# Mutating a minibinder against an Amycolatopsis Asp23/Gls24 family protein

The binder covered an exposed strand edge on the target, along with the helices and loops around it, a surface mixing hydrophobic and charged side chains. The target was an Asp23/Gls24 family envelope stress response protein from Amycolatopsis, possibly a single domain of it. Every structure and binding outcome here came from prediction, with nothing measured.

Target sequence: MTSTEAAERLLRALAEVPGLRPAVPLLGGETAAVEIDPDRVRVRLVAMALPLPPLLDQATGLLRGALAGTAWEHLPLTLLVTDIDGTAFE

Starting binder: MKKIFELKVKDDWEDKNDEEIELEPIFIFDGKELIFLAKMIKGENVYEVNVKRKIEDVENEKEFAEKLLREIFGISESVEIDFIEKEIEQ

This is the structural model for those sequences.
């Protein structure tokens, strides 16, 4: 499994969390929100709902499940929230 | 003039559990912008927040920061939050 295939798998898992979206740059694809390095996995997020801890816990579980059986299964996982959509405060 | 609020959530916060959780949120008010920085470590998982927002009609930055922190992390009103205010001169 390539890191690109792993990133796509992580994005599919993330789609199951209805309060979080990948933080996609204007000129990049969604896979730019996922960084897979030899020493860590990092996912950039926009929060569409609050509070964050239950959403991030749910996302962590799904992302860990998506990494199970892969070369990245045991790496540290970082979830970085770079934006909170205004609708999250409604 | 920039104002920095370093907040400390008291030990009896409800997410207190067997995991070592470090939550050291920082709010930086710079005229009409807010920068919110926070980090939470839960075992091998790291939750980071790095959000910049434009703000309007804020009469009391301290009260606004406290309310925002409670909304973002789901902190009960019964939990005490200490503030350390710092003022940065140019």

The 90-residue binder paired its fifth strand with the target's Leu77 to Val81 stretch and laid its first helix near target Leu52 and Phe89. Each variant was built on the running best and compared with it. Mutations always refer to the binder.

## Glu48 to Gln, Val49 to Ile

Glu48 formed a salt bridge with target Arg42, and Val49 touched target Val81. The binder bearing both mutations was predicted to stick as well as the running best, which stayed unchanged. Gln48 lost the bridge but kept the backbone pairing, while Ile49 shifted to target Leu52. The bridge seemed dispensable.

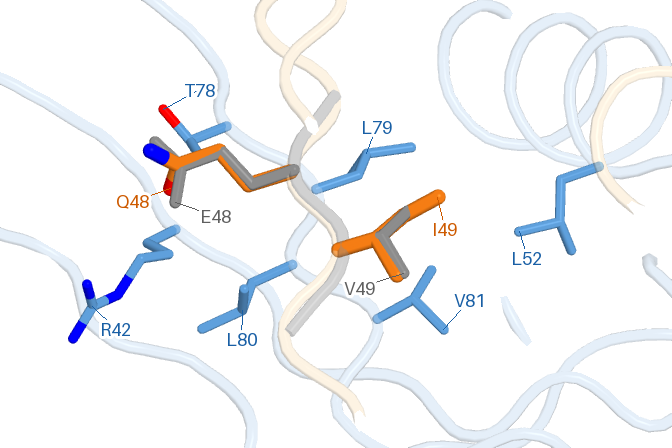
Glu48 to Gln and Val49 to Ile near target Arg42, Leu52 and Val81, with old side chains gray, new ones orange and target residues blue. Only one of the repeated predictions is pictured each time, with dashes for its possible hydrogen bonds; the text counts only contacts that most of the models share.

## Glu24 to Asn, Val46 to Ile

Glu24 had no steady target contact; Val46 paired with target Leu77 and Leu79 and touched Thr78. In the models, the mutations appeared neutral. Ile46 kept the same contacts, as suits another beta-branched strand residue.

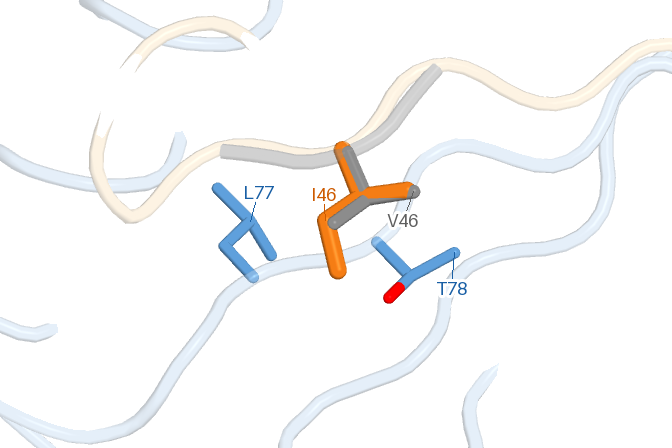
Val46 to Ile beside target Leu77 and Thr78.

## Lys42 to Ile, Arg53 to His

Lys42 formed a salt bridge with target Asp57, while Arg53 hydrogen-bonded to the target's Ile84 backbone and touched Phe89. These mutations yielded a binder expected to grip just as firmly. Ile42 traded the bridge for packing against target Pro53, and His53 kept only the hydrogen bond, suggesting that neither charge was essential.

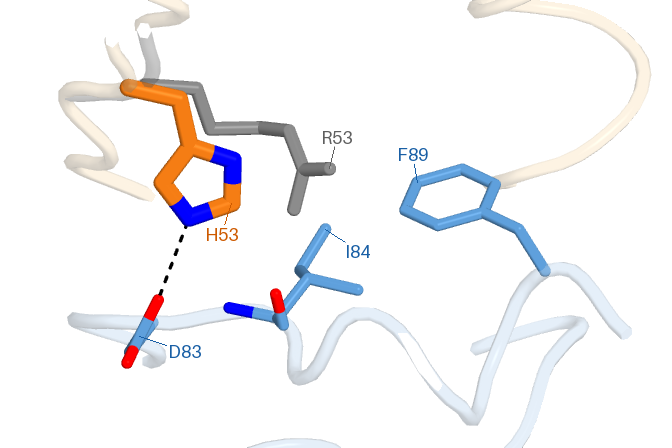
Arg53 to His near target Asp83, Ile84 and Phe89.

## Leu68 to Tyr, Ile72 to Leu

Leu68 rested against target Phe89, and Ile72 against target Leu50, Leu52 and Ile84. Predicted binding matched the running best. Tyr68 still met Phe89, and Leu72 added it to its existing partners, so this greasy patch apparently accepted either branched side chain.

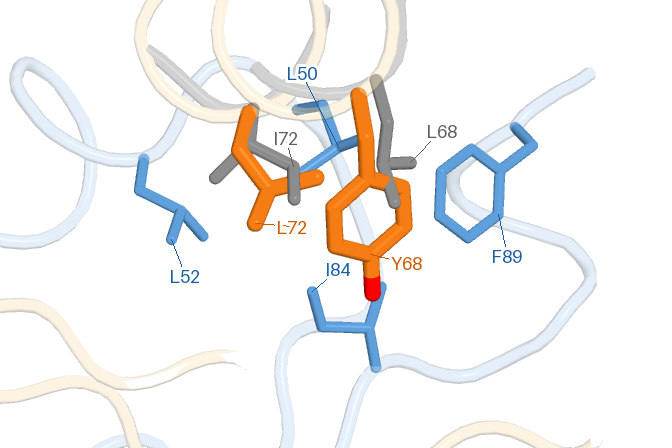
Leu68 to Tyr and Ile72 to Leu among target Leu50, Leu52, Ile84 and Phe89.

## Glu44 to Tyr, Glu48 to Asp, Glu71 to Asp

Glu44 paired with the target's Leu77 backbone, Glu48 reached target Arg42, Thr78 and Leu80, and Glu71 grazed target Leu50, Pro51 and Phe89. The trio appeared neutral for modelled binding. Tyr44 added a backbone hydrogen bond to target Arg64. The shorter Asp48 lost Arg42 and Thr78 but kept the strand pairing, which probably mattered more.

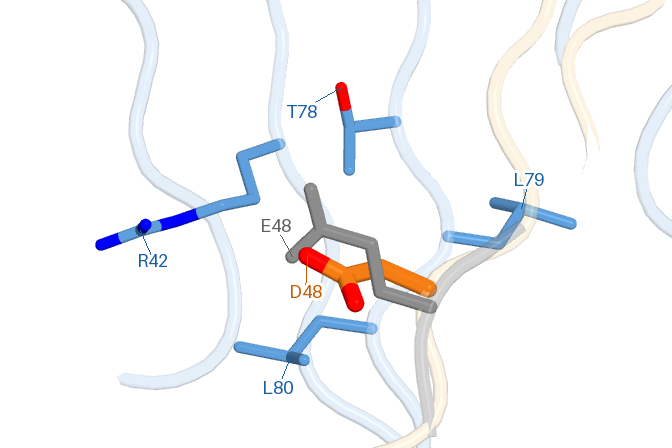
Glu48 to Asp near target Arg42, Thr78 and Leu80.

## Glu44 to Tyr, Arg53 to Phe

Glu44 used its backbone to hold target Leu77, and Arg53 contacted target Ile84 and Phe89. The resulting binder was computed to grip just as firmly. Tyr44 again bonded to target Arg64, while Phe53 replaced the Ile84 hydrogen bond with packing, plausibly an even trade.

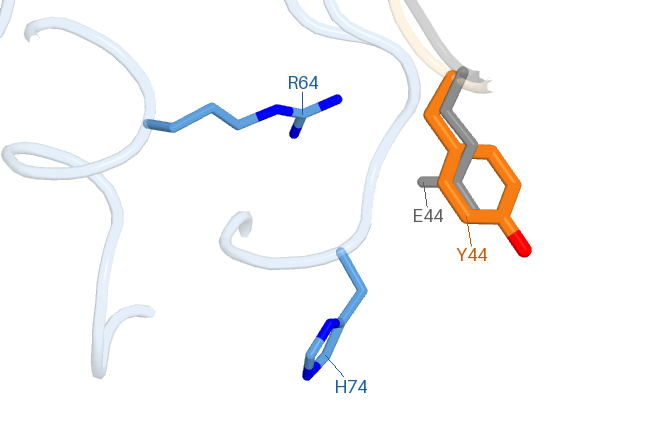
Glu44 to Tyr near target Arg64 and His74.

## Tyr47 to Phe, Ile72 to Val

Tyr47 hydrogen-bonded to target Leu56, Asp57 and Thr60 and packed against Leu56, Asp57 and Leu79; Ile72 occupied the hydrophobic patch. This variant was predicted to stick equally well. Phe47 lost the hydrogen bonds but kept both leucines, and Val72 retained its partners. The ring seemed more useful than the hydroxyl.

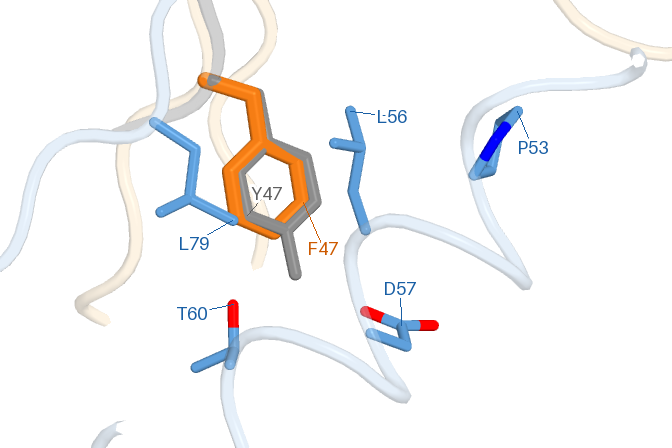
Tyr47 to Phe among target Leu56, Asp57, Thr60 and Leu79.

## Asn50 to Pro, Glu71 to Asn

Asn50 made a backbone hydrogen bond with target Val81, and Glu71 only brushed the target. The pair appeared to compromise predicted binding and was dropped. Pro50 touched target Leu80 but lost the Val81 bond, and binder Val46 lost target Leu77 and Thr78. Proline has no amide hydrogen and fits strands poorly, making it the likelier culprit.

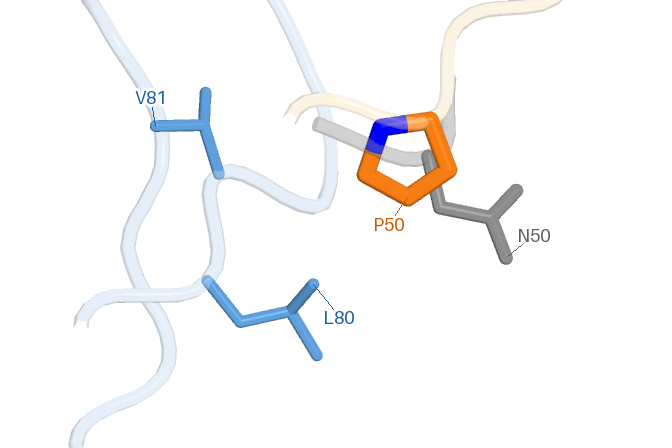
Asn50 to Pro beside target Leu80 and Val81.

## Val49 to Ile, Arg53 to Tyr, Phe73 to Gln

Val49 touched target Val81, Arg53 target Ile84 and Phe89, and Phe73 target Pro53. The mutations yielded an expected grip as firm as before. Ile49 moved to target Leu52, Tyr53 kept only Phe89, and Gln73 barely reached the target, suggesting considerable latitude at these positions.

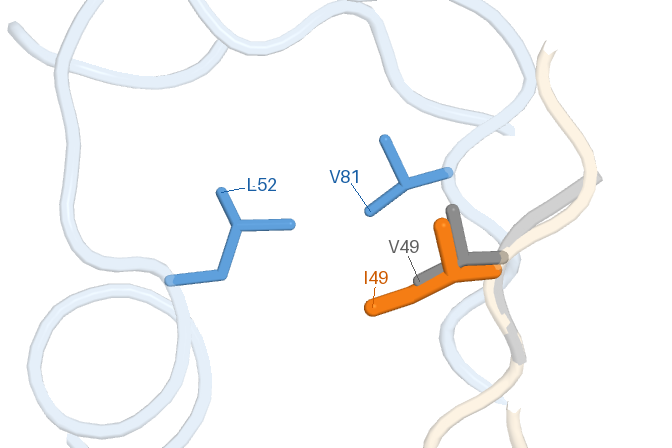
Val49 to Ile near target Leu52 and Val81.

## Leu68 to Ala, Glu71 to Lys

Leu68 packed against target Phe89, which Glu71 merely grazed. The binder bearing both mutations was predicted to stick better and became the running best. Ala68 made no steady contact, but Lys71 packed against Phe89 and hydrogen-bonded to its backbone, and binder Ile72 reached it too. The smaller alanine may have made room while lysine suited the target's acidic tail, though neither was tested alone.

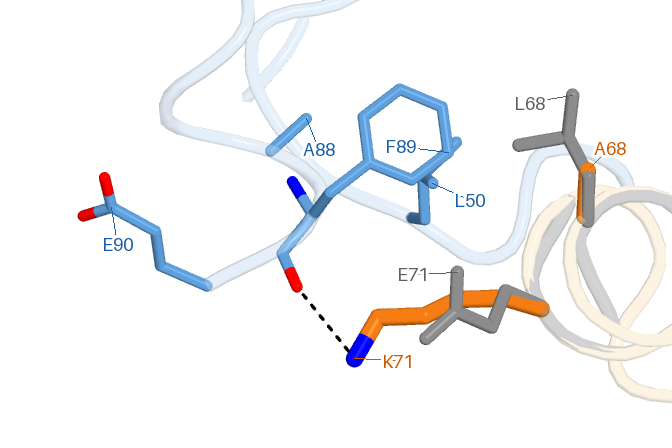
Leu68 to Ala and Glu71 to Lys near target Leu50, Phe89 and Glu90.

## Trp13 to Met, Glu44 to Lys, Glu56 to Lys

Trp13 and Glu56 had no steady target contacts, and Glu44 now barely reached target Arg64. The set appeared to compromise modelled binding and was discarded. Lys44 gained hydrogen bonds to target Arg64, His74 and Leu77, while binder Met40 lost target Pro53. These contacts did not readily explain the decline.

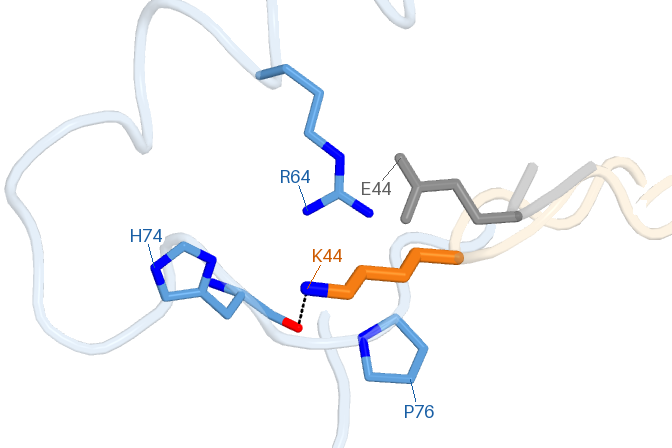
Glu44 to Lys near target Arg64, His74 and Pro76.

## Val46 to Ile, Asn50 to Asp, Lys86 to Tyr

Val46 and Asn50 paired with the backbones of target Leu79 and Val81, respectively; Lys86 had no steady contact. The mutations yielded a binder predicted to grip more firmly, and all three were carried forward. Ile46 picked up target Thr78, Asp50 preserved the pairing, and Tyr86 stayed clear. The added packing may have helped, but Ile46 had earlier been part of a neutral pair, so the credit remained uncertain.

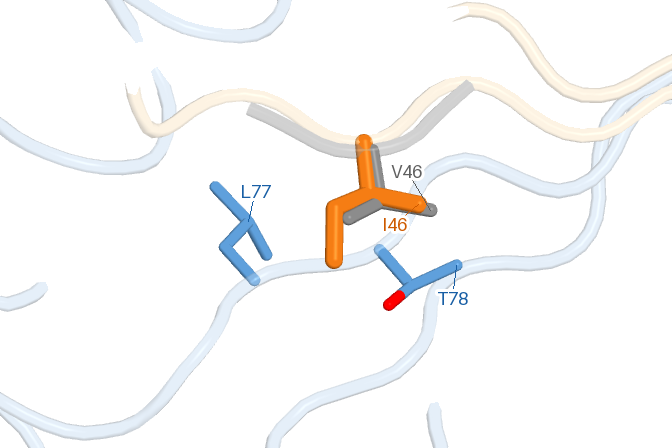
Val46 to Ile beside target Leu77 and Thr78.

## Asp11 to Val, Glu14 to Asn, Glu44 to Lys

Asp11 had no steady contact, Glu14 lay near the like-charged target Asp57, and Glu44 skimmed target Arg64. This variant was expected to stick as well as the running best and was not kept. Asn14 removed the charge clash and Lys44 made its three hydrogen bonds, without evident benefit. Binder Met40 again lost target Pro53, so that loss alone seemed tolerable.

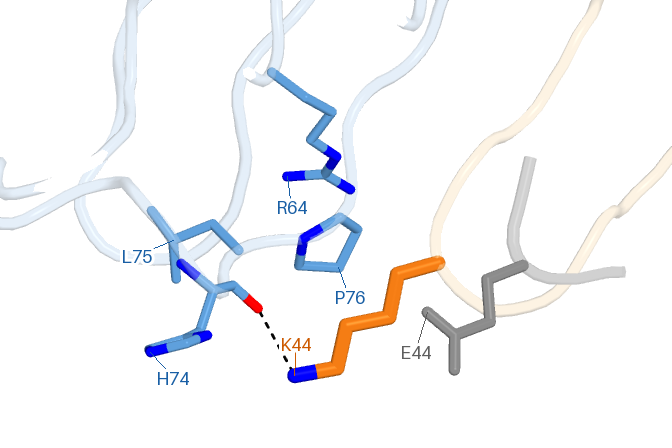
Glu44 to Lys near target Arg64, His74 and Pro76.

## Lys42 to Arg, Glu48 to Leu, Ile72 to Met

Lys42 bridged to target Asp57, Glu48 lay across target Thr78 and Leu80, and Ile72 contacted target Leu50, Leu52, Ile84 and Phe89. The mutations appeared to weaken predicted binding and were dropped. Arg42 and Leu48 preserved their contacts, but Met72 stopped packing against both leucines. Unbranched methionine perhaps filled the patch less well than Ile, Leu or Val.

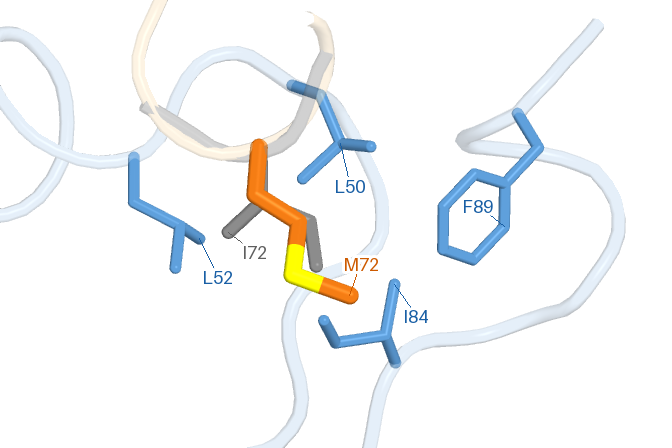
Ile72 to Met among target Leu50, Leu52, Ile84 and Phe89.

## Trp13 to Met, Lys67 to Arg

Neither Trp13 nor Lys67 touched the target steadily. The resulting binder was computed to grip less firmly and was set aside. Neither replacement made steady contact, and small shifts elsewhere offered no clear explanation.

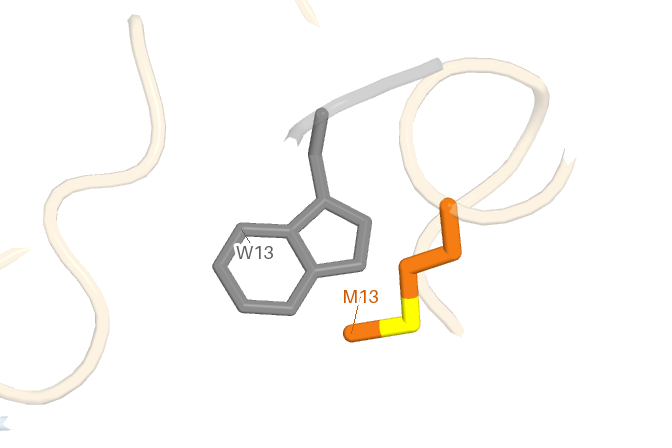
Trp13 to Met, with the old binder laid onto the new pose and no target residue close enough to draw.

## Asp12 to Lys, Trp13 to Met

Both Asp12 and Trp13 lacked steady target contacts. The binder bearing these mutations was predicted to stick worse, leaving the running best in place. Both positions remained out of contact, and binder Val49 lost target Val81. Met13 was becoming the common suspect.

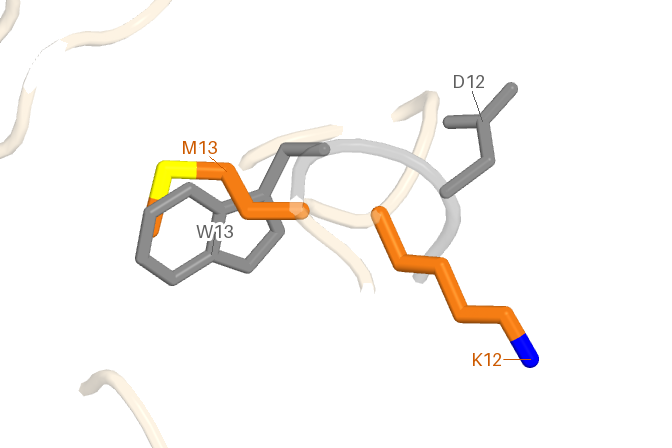
Asp12 to Lys and Trp13 to Met, with no target residue close enough to draw.

## Trp13 to Met, Glu44 to Lys

Trp13 still made no steady contact, and Glu44 grazed target Arg64. The pair appeared to compromise computed binding and was rejected. Lys44 formed the same bonds as in the earlier neutral variant, which again implicated Met13. In this background, tryptophan may have supported the binder's own loop.

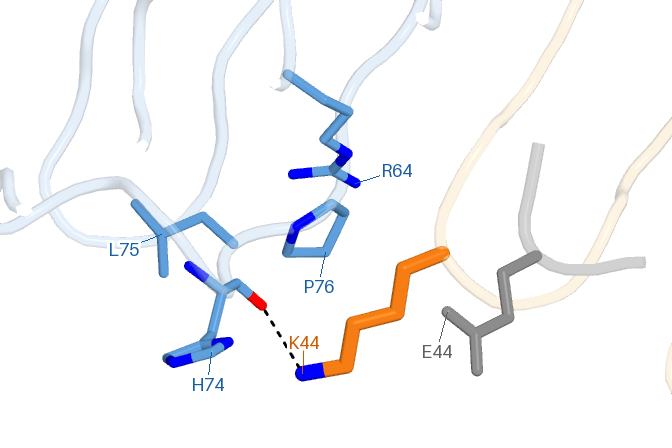
Glu44 to Lys beside target Arg64, His74 and Leu75.

## Leu7 to Ala, Asp11 to Val

Leu7 and Asp11, on the binder's first strand, had no steady target contacts. Mutating them yielded a binder predicted to grip more firmly, the new running best. Val11 only brushed target Pro53, but binder Trp13 now packed against target Pro53 and Leu56 and hydrogen-bonded to Asp57. Binder Tyr47 gave up Asp57, and binder Met40 gave up Pro53. The mutations probably let the loop settle onto the target; Val11 had brought no gain in an earlier combination.

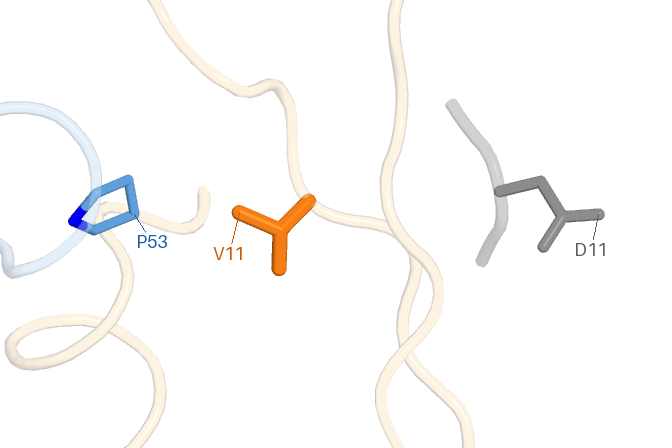
Asp11 to Val near target Pro53, with the old binder laid onto the new pose.

## Trp13 to Met, Glu44 to Lys in the Ala7/Val11 background

Trp13 now touched target Pro53, Leu56 and Asp57, while Glu44's backbone bonded to target Arg64 and Leu77. This variant was predicted to stick as well as the running best, which was retained. Met13 lost Asp57 but kept Pro53 and Leu56, and Lys44 added target His74. With the loop against the target, methionine's hydrophobic packing may have sufficed.

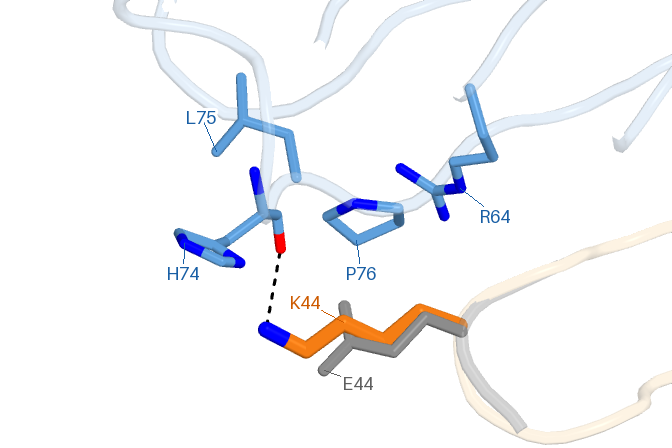
Glu44 to Lys near target Arg64, His74 and Pro76.

## What the predictions favored

The best design carried Leu7 to Ala, Asp11 to Val, Val46 to Ile, Asn50 to Asp, Leu68 to Ala, Glu71 to Lys and Lys86 to Tyr. Its predicted binding was far better than the start's, with a confidently modelled interface.

Final binder: MKKIFEAKVKVDWEDKNDEEIELEPIFIFDGKELIFLAKMIKGENIYEVDVKRKIEDVENEKEFAEKALRKIFGISESVEIDFIEYEIEQ

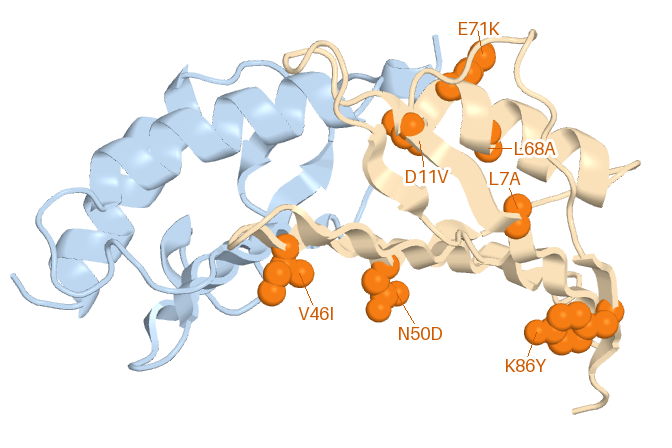
The final complex, with the target pale blue, the binder pale orange and side chains that differ from the start as orange spheres.

The predictions favored intact backbone pairing between binder positions 44 to 50 and target Leu77, Leu79 and Val81. Along that stretch, a beta-branched residue suited position 46 and an aromatic ring suited 47, while the salt bridge from 48 appeared optional.

On one flank, the models favored a branched hydrophobic residue at binder position 72 against target Leu50, Leu52 and Ile84, with Ala68 and Lys71 together near target Phe89. On the other, they favored Trp13 over target Pro53 and Leu56, supported by the Ala7/Val11 pair. Binder positions 44 and 53 tolerated varied side chains.

The substitutions to avoid, on these predictions, were proline at 50, probably methionine at 72, and methionine at 13 unless that loop already lay against the target.